Researcher: The target is a resolvase/invertase-type recombinase catalytic domain-containing protein from an unclassified Flavobacterium.

Target sequence: MTAVYTIEQNISTQENIVDGAKVYIDNVRGSVKFSDRTEGKKLMLEIENGNVKELHVHSIDRLGKNTIDILSTINLITSYGCNVIADKEGLQMLIDGKENPIAKMMIGILSTLSDKTLNEWKDY

Starting nanobody, numbered sequentially along the chain: QVQLVESGGGLVQPGGSLRLSCVDSRSFNGTGISNWYRQAPGKERELVAALYRNGNADYADSVKGRFTISRDNAKNTVYLQMRDLKPEDTAVYYCNLKEGLFSGDSPWGQGTQVTVSS

A model of the two together, with the target as the first chain:
Amino acid sequence: MTAVYTIEQNISTQENIVDGAKVYIDNVRGSVKFSDRTEGKKLMLEIENGNVKELHVHSIDRLGKNTIDILSTINLITSYGCNVIADKEGLQMLIDGKENPIAKMMIGILSTLSDKTLNEWKDY
Amino acid sequence: QVQLVESGGGLVQPGGSLRLSCVDSRSFNGTGISNWYRQAPGKERELVAALYRNGNADYADSVKGRFTISRDNAKNTVYLQMRDLKPEDTAVYYCNLKEGLFSGDSPWGQGTQVTVSS
């Protein structure tokens, strides 16, 4: 099946999402780790069971509290064969079941920025 | 780093069977995605089978119903059971391991040759 994950404040931005998709809606602050979110946990269980083929989000920032959490979440979802499609970034992680090289490159760049940002915070 | 050793290839007649093995003592802790690829002369390497973290598998259309991918975590081994082999299955077969989309890929091994000929 196709799933949509969103945070309650962004429901209107999801109105153009794939018809017939199951919608998971969390009412959480962005500071909450994805694995601690009630509907995020339910979604991950369905993904782990192989019931979700595609996951749609408005933006990848919905998938975690920070860049490290987002990357970890996407990596875990795709390790079950579930695609992730982010409308704002214009990205999908898999194309025809294969890794999207553009997505891989962008995620590599984000991973580098996250490491630099973490080091700068440690100095404060 | 990780070195993958593919084995089990050989010469078989059409309709025959082979089981390929892929061994690496350090990277098969039962997590991530295990893949089999093949490459025929003059063609691009193509994904044949993927075994996901939950044990579900996907197959190329050309091999569905004939090939089965599996994993034995105790032996750190990924298998590709091939049945009803056809001449178009002739290729060098490679395994590849990923912990996830954003983890590094394992290096490619030398592969194992499968030749299907009457």
């Amino acid at each position: 099946m196709t799933a949509v994950y969103t945070i309650e404040q962004n429901i209107s931005t999801q109105e153009n999402i794939v018809d017939g998709a199951k919608v998971y809606i969390d009412n959480v602050r962005g500071s909450v780790k994805f694995s601690d979110r009630t509907e995020g946990k339910k979604l991950m269980l369905e993904i782990e069971n192989g019931n979700v083929k595609e996951l749609h989000v408005h933006s990848i920032d919905r998938l975690g509290k920070n860049t490290i959490d987002i990357l970890s979440t996407i990596n875990l979802i795709t390790s079950y064969g579930c695609n992730v499609i982010a409308d704002k970034e214009g990205l999908q992680m898999l194309i025809d079941g294969k890794e999207n090289p553009i997505a891989k490159m962008m995620i590599g760049i984000l991973s580098t920025l996250s490491d630099k940002t973490l080091n700068e915070w440690k100095d404060y | 780093q990780v070195q993958l050793v593919e084995s089990g290839g050989g010469l078989v007649q059409p309709g025959g069977s082979l089981r390929l093995s892929c061994v690496d003592s350090r990277s098969f802790n039962g997590t991530g995605i295990s893949n089999w690829y093949r490459q025929a002369p003059g063609k691009e390497r193509e994904l044949v089978a993927a075994l996901y973290r939950n044990g579900n598998a996907d197959y190329a259309d050309s091999v569905k119903g004939r090939f089965t991918i599996s994993r034995d975590n105790a032996k750190n081994t990924v298998y590709l059971q091939m049945r009803d082999l056809k001449p178009e299955d002739t290729a060098v077969y490679y395994c590849n391991l990923k912990e996830g989309l954003f983890s590094g890929d394992s290096p490619w091994g030398q592969g194992t040759q499968v030749t299907v000929s009457s």

Modeller: All structures and binding outcomes here are computed predictions, not measurements.

Researcher: The first edit is binder phenylalanine 102 to aspartate, in CDR3. The ring lies against target Ile74, Asn75, Met93 and Ile107. Is the mutant at least as good as the starting design, our template?

Modeller: No, it is predicted to fall far short, with no reliable binding pose. A charged carboxylate probably suits this largely hydrophobic patch poorly.

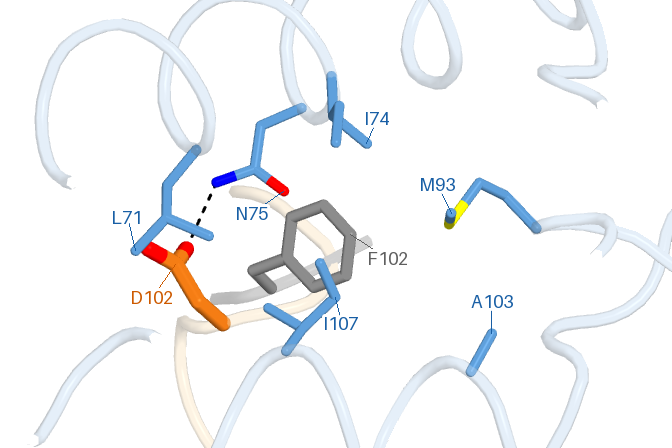
Binder phenylalanine 102 to aspartate, with the old side chain gray, the new one orange, and target residues including Ile74, Met93 and Ile107 blue. These views use one predicted model apiece and draw its polar contacts as dashes; the discussion ignores those that don't recur across predictions.

Researcher: Next come tyrosine 52 to asparagine in CDR2, leucine 101 to arginine and phenylalanine 102 to isoleucine. Tyr52 touches target Ser79, Tyr80 and Gly81, and Leu101 touches target Thr78, Met93 and Glu99. How does the favourability of binding change?

Modeller: It drops steeply in the prediction, and the pose is uncertain. Three packing residues change together, so none can be blamed alone.

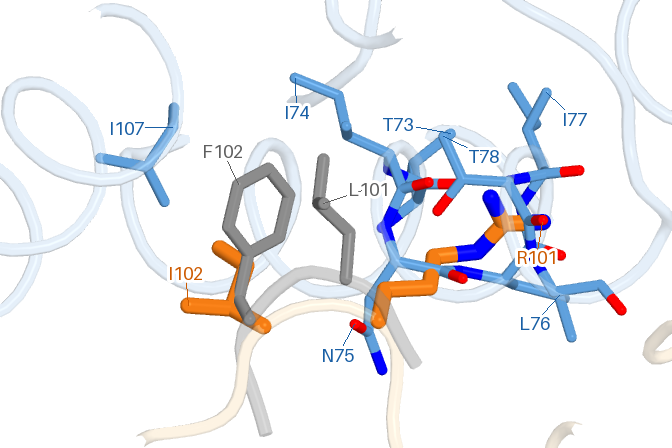
Phenylalanine 102 to isoleucine and leucine 101 to arginine, overlaid on the template's pose near target Asn75, Thr78 and Ile107.

Researcher: Tyrosine 52 to isoleucine replaces that same CDR2 ring, and serine 103 to threonine alters a residue that grazes target Asn75. Does the pair stick better?

Modeller: No, predicted binding is much worse, without a dependable pose. Losing the flat ring over target Ser79 to Gly81 may matter, but that edit is not isolated.

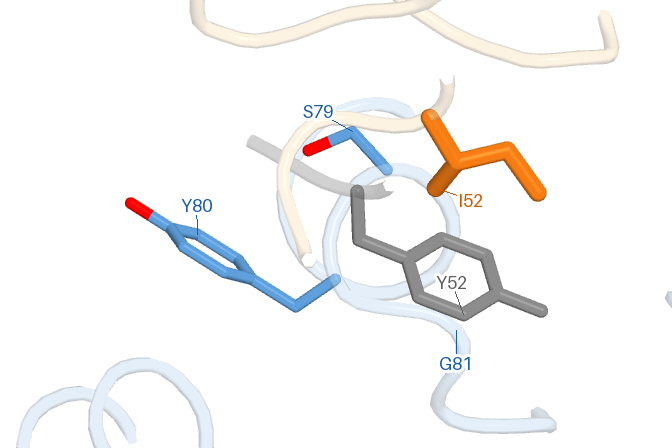
Tyrosine 52 to isoleucine beside target Ser79, Tyr80 and Gly81.

Researcher: True or false: tyrosine 52 to proline with leucine 101 to valine, changing the residues against target Tyr80 and Thr78 respectively, costs some binding.

Modeller: True, binding is predicted to weaken, and the placement is unclear. Both replacements are smaller and may cover less of the target.

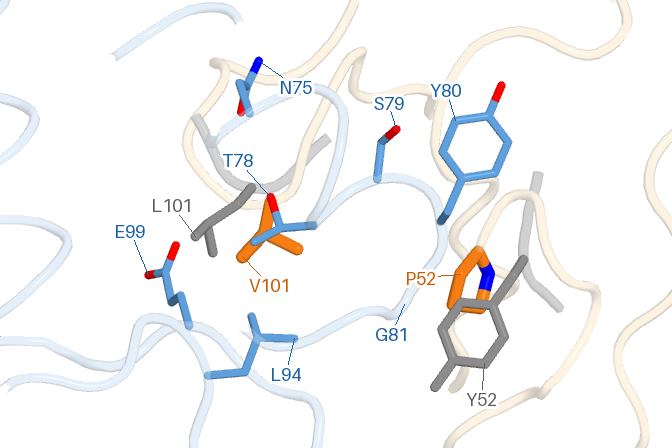
Leucine 101 to valine and tyrosine 52 to proline near target Thr78, Ser79 and Tyr80.

Researcher: Take asparagine 54 to alanine with leucine 101 to lysine. Asn54, in CDR2, hydrogen-bonds to the target's Glu48 backbone and touches its Tyr80. Does this mutant at least equal the template?

Modeller: No, it is expected to bind far more weakly, and no pose is convincing. Alanine cannot make a side-chain hydrogen bond, and lysine brings charge toward target Met93; either could hurt.

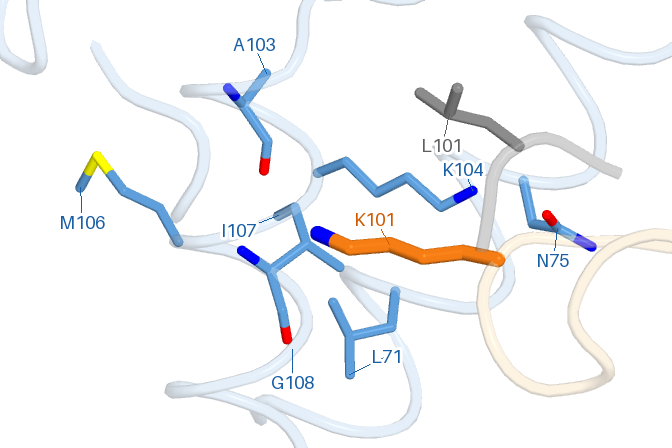
Leucine 101 to lysine, overlaid on the template's pose near target Asn75, Lys104 and Ile107.

Researcher: How does asparagine 56 to threonine affect the favourability of binding? This CDR2 residue only brushes target Gly50.

Modeller: Predicted binding is about the same, so the template stays. Thr56 makes no lasting contact, suggesting a peripheral position.

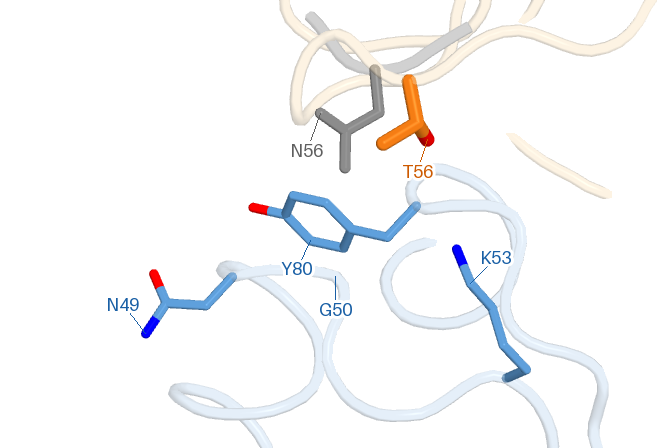
Asparagine 56 to threonine near target Asn49, Gly50 and Lys53.

Researcher: Does phenylalanine 102 to methionine, replacing the ring against target Ile74, Met93 and Ile107, make the binder stick better?

Modeller: No, modelled binding stays roughly level, and the template keeps Phe102. Met102 retains the backbone hydrogen bond to target Asn75 and touches target Met93, Lys104 and Ile107. A flexible hydrophobic chain can apparently stand in for the ring.

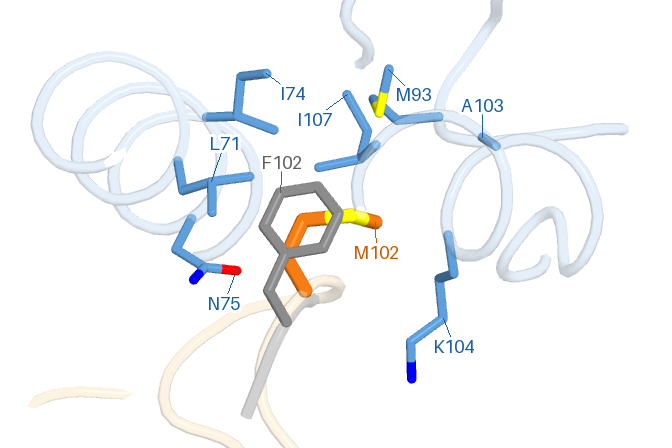
Phenylalanine 102 to methionine among target Asn75, Met93, Lys104 and Ile107.

Researcher: Besides its packing, binder Leu101 makes a backbone hydrogen bond to target Asn75. True or false: leucine 101 to proline costs binding.

Modeller: False, it gains predicted binding and becomes the template. Pro101 loses that bond and rests on target Thr78, Ser79 and Leu94. Binder Phe102 now also reaches target Thr78 and Glu99, and binder Ser103 hydrogen-bonds to target Asn75. Proline's rigid ring may seat the loop better, outweighing a lost salt bridge between binder Lys98 and target Glu99.

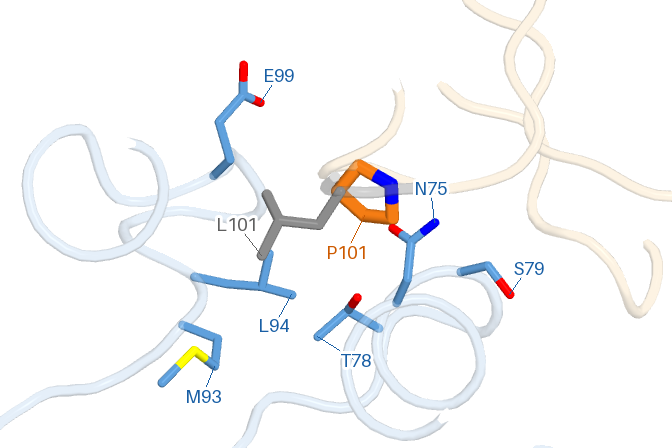
Leucine 101 to proline beside target Thr78, Ser79 and Leu94.

Researcher: Now phenylalanine 102 to asparagine, glycine 104 to threonine and aspartate 105 to asparagine, all in CDR3. Phe102 covers the Met93 patch on the target, Gly104 has no stable contact, and Asp105 forms a salt bridge with target Lys104. Does this match the Pro101 template?

Modeller: No, the prediction puts it far below, with no trustworthy pose. Removing both hydrophobic bulk and a charge pair is a plausible cause.

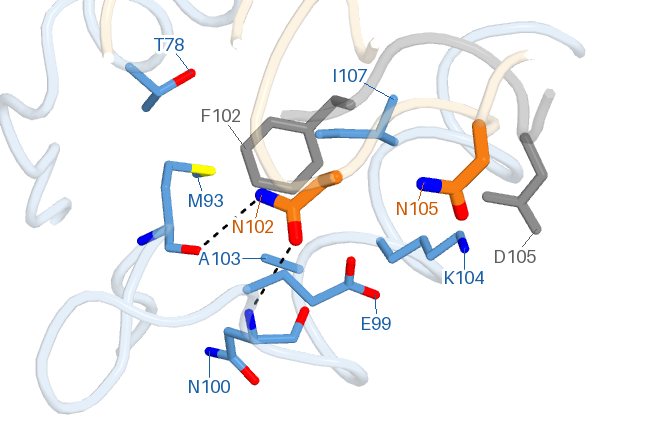
Phenylalanine 102 to asparagine and aspartate 105 to asparagine near target Met93, Lys104 and Ile107.

Researcher: Consider arginine 53 to serine, proline 101 to tyrosine and serine 103 to lysine. Arg53, in CDR2, lies on target Leu76, Ser79 and Tyr80, hydrogen-bonding to Ser79; the other two contact target Thr78 and Asn75 respectively. What happens to binding?

Modeller: It is computed to be much less favourable, and the pose is unresolved. Serine lacks arginine's reach, while the larger CDR3 residues may crowd the loop, but these effects cannot be separated.

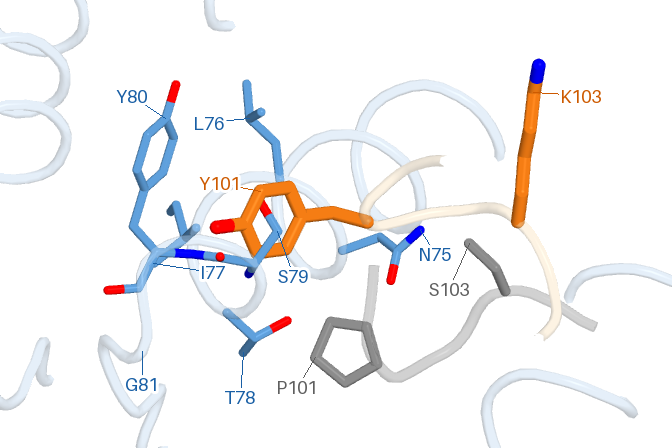
Proline 101 to tyrosine and serine 103 to lysine, overlaid on the template's pose near target Asn75, Thr78 and Ser79.

Researcher: Does the binder stick better with phenylalanine 102 to asparagine, on the hydrophobic patch, plus glycine 104 to threonine, which starts without a steady contact?

Modeller: No, predicted binding is far worse. Asn102 hydrogen-bonds to the target backbone at Met93 and Asn100, and binder Lys98 regains its salt bridge. These gains apparently cannot repay the lost packing on target Ile74, Thr78, Ser79 and Met93.

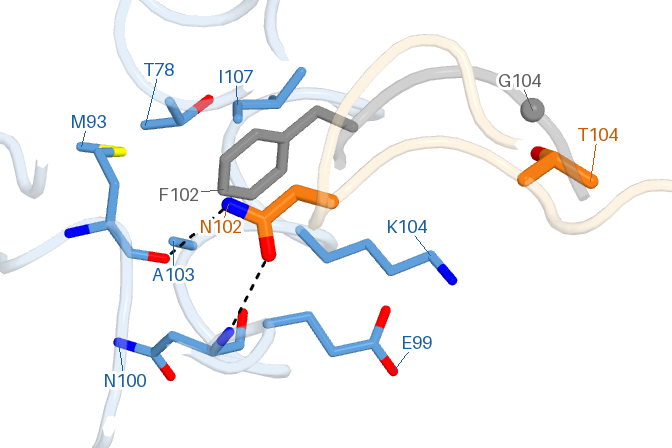
Phenylalanine 102 to asparagine and glycine 104 to threonine near target Met93, Asn100 and Lys104.

Researcher: Glycine 32 to phenylalanine changes a CDR1 residue with no regular contact. True or false: combined with phenylalanine 102 to asparagine on the patch and aspartate 105 to asparagine at the salt bridge, it costs binding.

Modeller: True, a large loss is predicted, with no clear pose. The added ring does not appear to compensate for what CDR3 gives up.

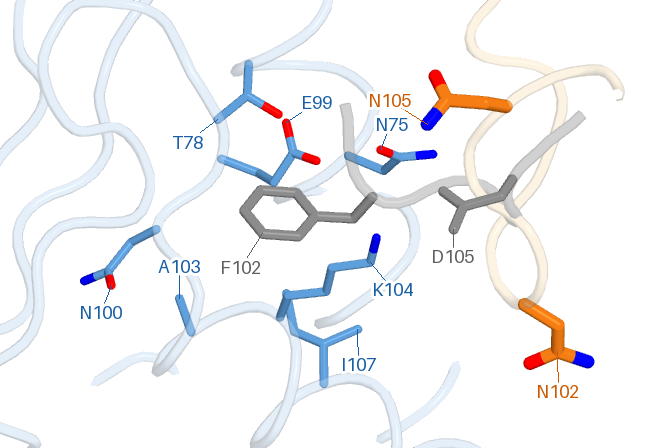
Phenylalanine 102 to asparagine and aspartate 105 to asparagine, overlaid on the template's pose near target Glu99, Lys104 and Ile107.

Researcher: Does phenylalanine 102 to asparagine alone, removing the ring from target Ile74, Met93 and Ile107, meet the template's standard?

Modeller: No, it is predicted to fall far short and has no reliable placement. In this template that edit suffices for a large loss, probably through reduced hydrophobic packing.

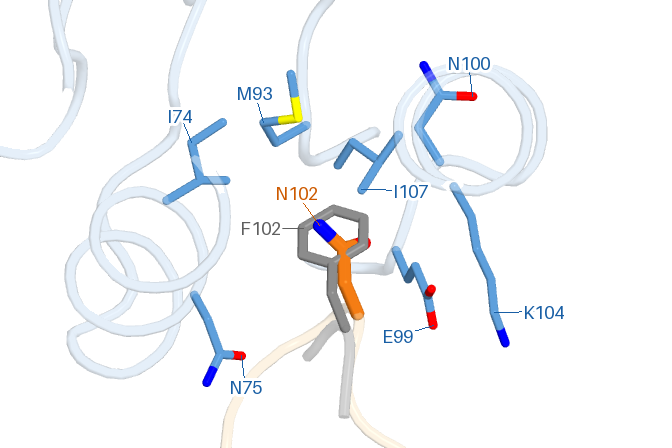
Phenylalanine 102 to asparagine among target Ile74, Met93 and Ile107.

Researcher: How does proline 101 to isoleucine, at the contact with target Thr78, Ser79 and Leu94, affect the favourability of binding?

Modeller: It goes down in the prediction. Ile101 touches target Thr78, Met93 and Glu99, as leucine did, and binder Lys98 recovers its salt bridge. However, binder Phe102 loses target Thr78 and Glu99, which suggests proline positions that ring better.

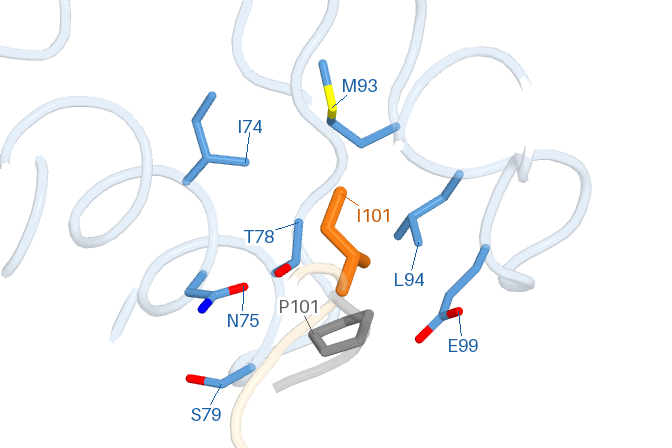
Proline 101 to isoleucine near target Thr78, Met93 and Glu99.

Researcher: Next, threonine 31 to arginine, at a CDR1 position with no steady contact, joins proline 101 to isoleucine and phenylalanine 102 to asparagine, over target Thr78 and Met93. Does this stick better?

Modeller: Yes, predicted binding improves, and all three edits enter the template. Ile101 makes a backbone hydrogen bond to target Thr78 and touches target Leu94 and Glu99. Asn102 bonds to the target's Met93 backbone, and binder Lys98 again pairs with target Glu99. Each CDR3 edit hurts alone, so together they may let the loop settle differently. Arg31 makes no stable contact, leaving its contribution unexplained.

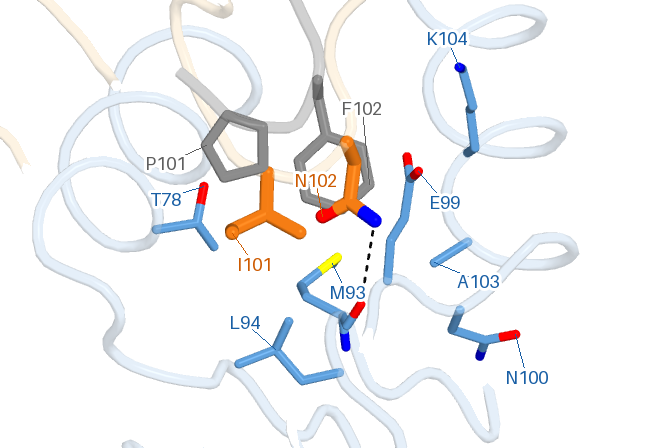
Phenylalanine 102 to asparagine and proline 101 to isoleucine near target Thr78, Met93 and Leu94.

Researcher: True or false: aspartate 58 to asparagine in CDR2, with glycine 104 to threonine, costs binding. Neither original residue consistently touches the target.

Modeller: True, the predicted loss is large. The pose shifts, with Asn58 grazing target Asp96 and Gly97 and Thr104 making no steady contact. Binder Ile101 leaves target Leu94, and binder Asn102 trades its bond to target Met93 for one to Leu71. That displacement may explain the loss, though which edit causes it is unclear.

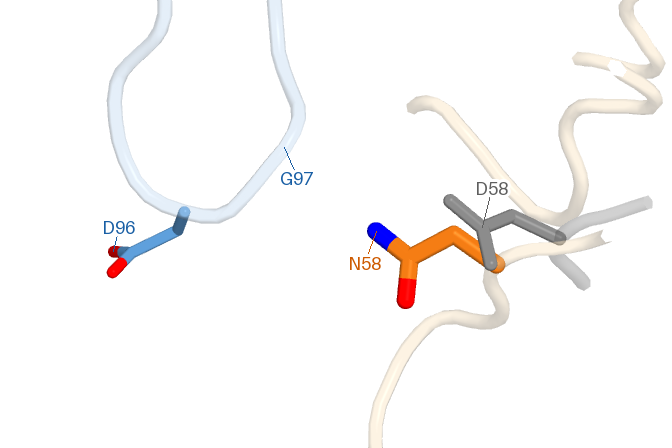
Aspartate 58 to asparagine beside target Asp96 and Gly97.

Researcher: Take asparagine 54 to leucine, isoleucine 101 to lysine and asparagine 102 to serine. The originals hydrogen-bond to target Glu48, Thr78 and Met93 respectively. Is this at least as good as the template?

Modeller: No, it is expected to be far weaker, and its pose is uncertain. Both asparagine hydrogen bonds may be lost, and lysine puts charge beside target Leu94.

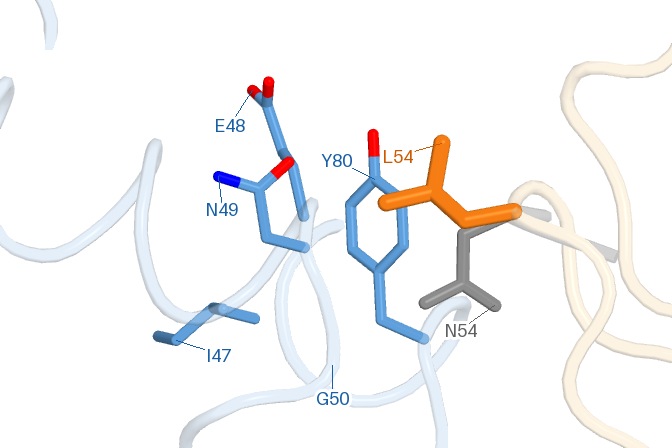
Asparagine 54 to leucine, overlaid on the template's pose near target Glu48 and Tyr80.

Researcher: Does glycine 55 to aspartate with isoleucine 101 to phenylalanine make it stick better? Gly55, in CDR2, has no lasting contact, while Ile101 lies on target Thr78, Leu94 and Glu99.

Modeller: Yes, modelled binding improves, and both edits are kept. Phe101 holds the backbone bond to target Thr78 and spreads over target Gly81, Asn83, Met93 and Leu94. Binder Asn102 adds hydrogen bonds to target Glu99 and Asn100, although binder Asp105 loses its salt bridge. Broader packing is a likely reason, but Asp55 cannot be ruled out despite making no steady contact.

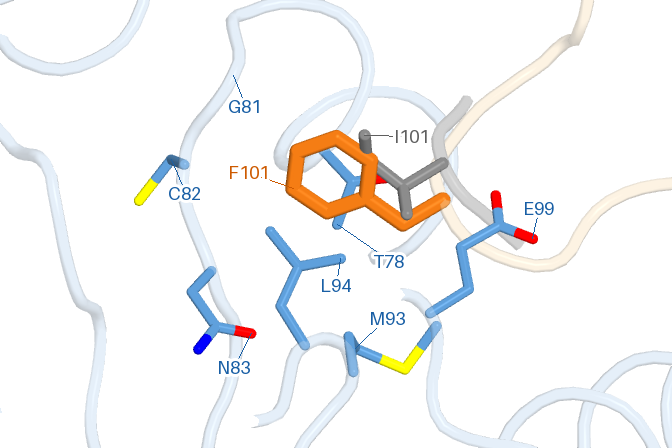
Isoleucine 101 to phenylalanine among target Thr78, Gly81, Asn83, Met93 and Leu94.

Researcher: Which design comes out best overall?

Modeller: That last mutant, which has a confidently modelled interface and is predicted to bind far better than the start. Its net edits are threonine 31 to arginine, glycine 55 to aspartate, leucine 101 to phenylalanine and phenylalanine 102 to asparagine.

Final sequence: QVQLVESGGGLVQPGGSLRLSCVDSRSFNGRGISNWYRQAPGKERELVAALYRNDNADYADSVKGRFTISRDNAKNTVYLQMRDLKPEDTAVYYCNLKEGFNSGDSPWGQGTQVTVSS

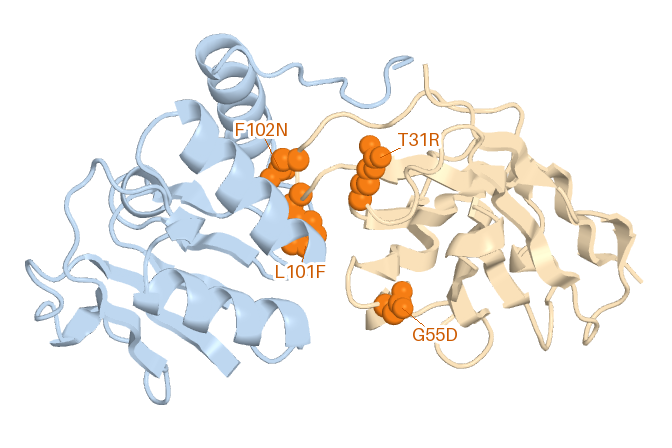
The whole final complex, with the target pale blue, the binder pale orange and side chains that differ from the start as orange spheres.

Researcher: What does this target want from a binder?

Modeller: The predictions favour two contact areas. In one, binder Ile33, Tyr52, Arg53 and Asn54 gather around target Ser79 and Tyr80, supplying a hydrophobic chain, a flat ring, a long side chain and a hydrogen bond to the target's Glu48 backbone. None is edited alone, so their individual importance is inferred.

In the other, CDR3 covers target Thr78, Met93 and Leu94, with binder Lys98 pairing with target Glu99 in the best design. Binder position 101 favours a nonpolar side chain, chosen together with 102. Pro101 suits Phe102, whereas Ile101 or Phe101, with Arg31 present, suits an Asn102 that hydrogen-bonds to the target backbone.

The predictions argue against aspartate at 102, Asn102 beside Pro101, and edits that pull CDR3 away from its hold on target Met93 and Leu94. On evidence from combined edits only, they also disfavour a positive charge at binder position 101, threonine at 104 and replacing Tyr52.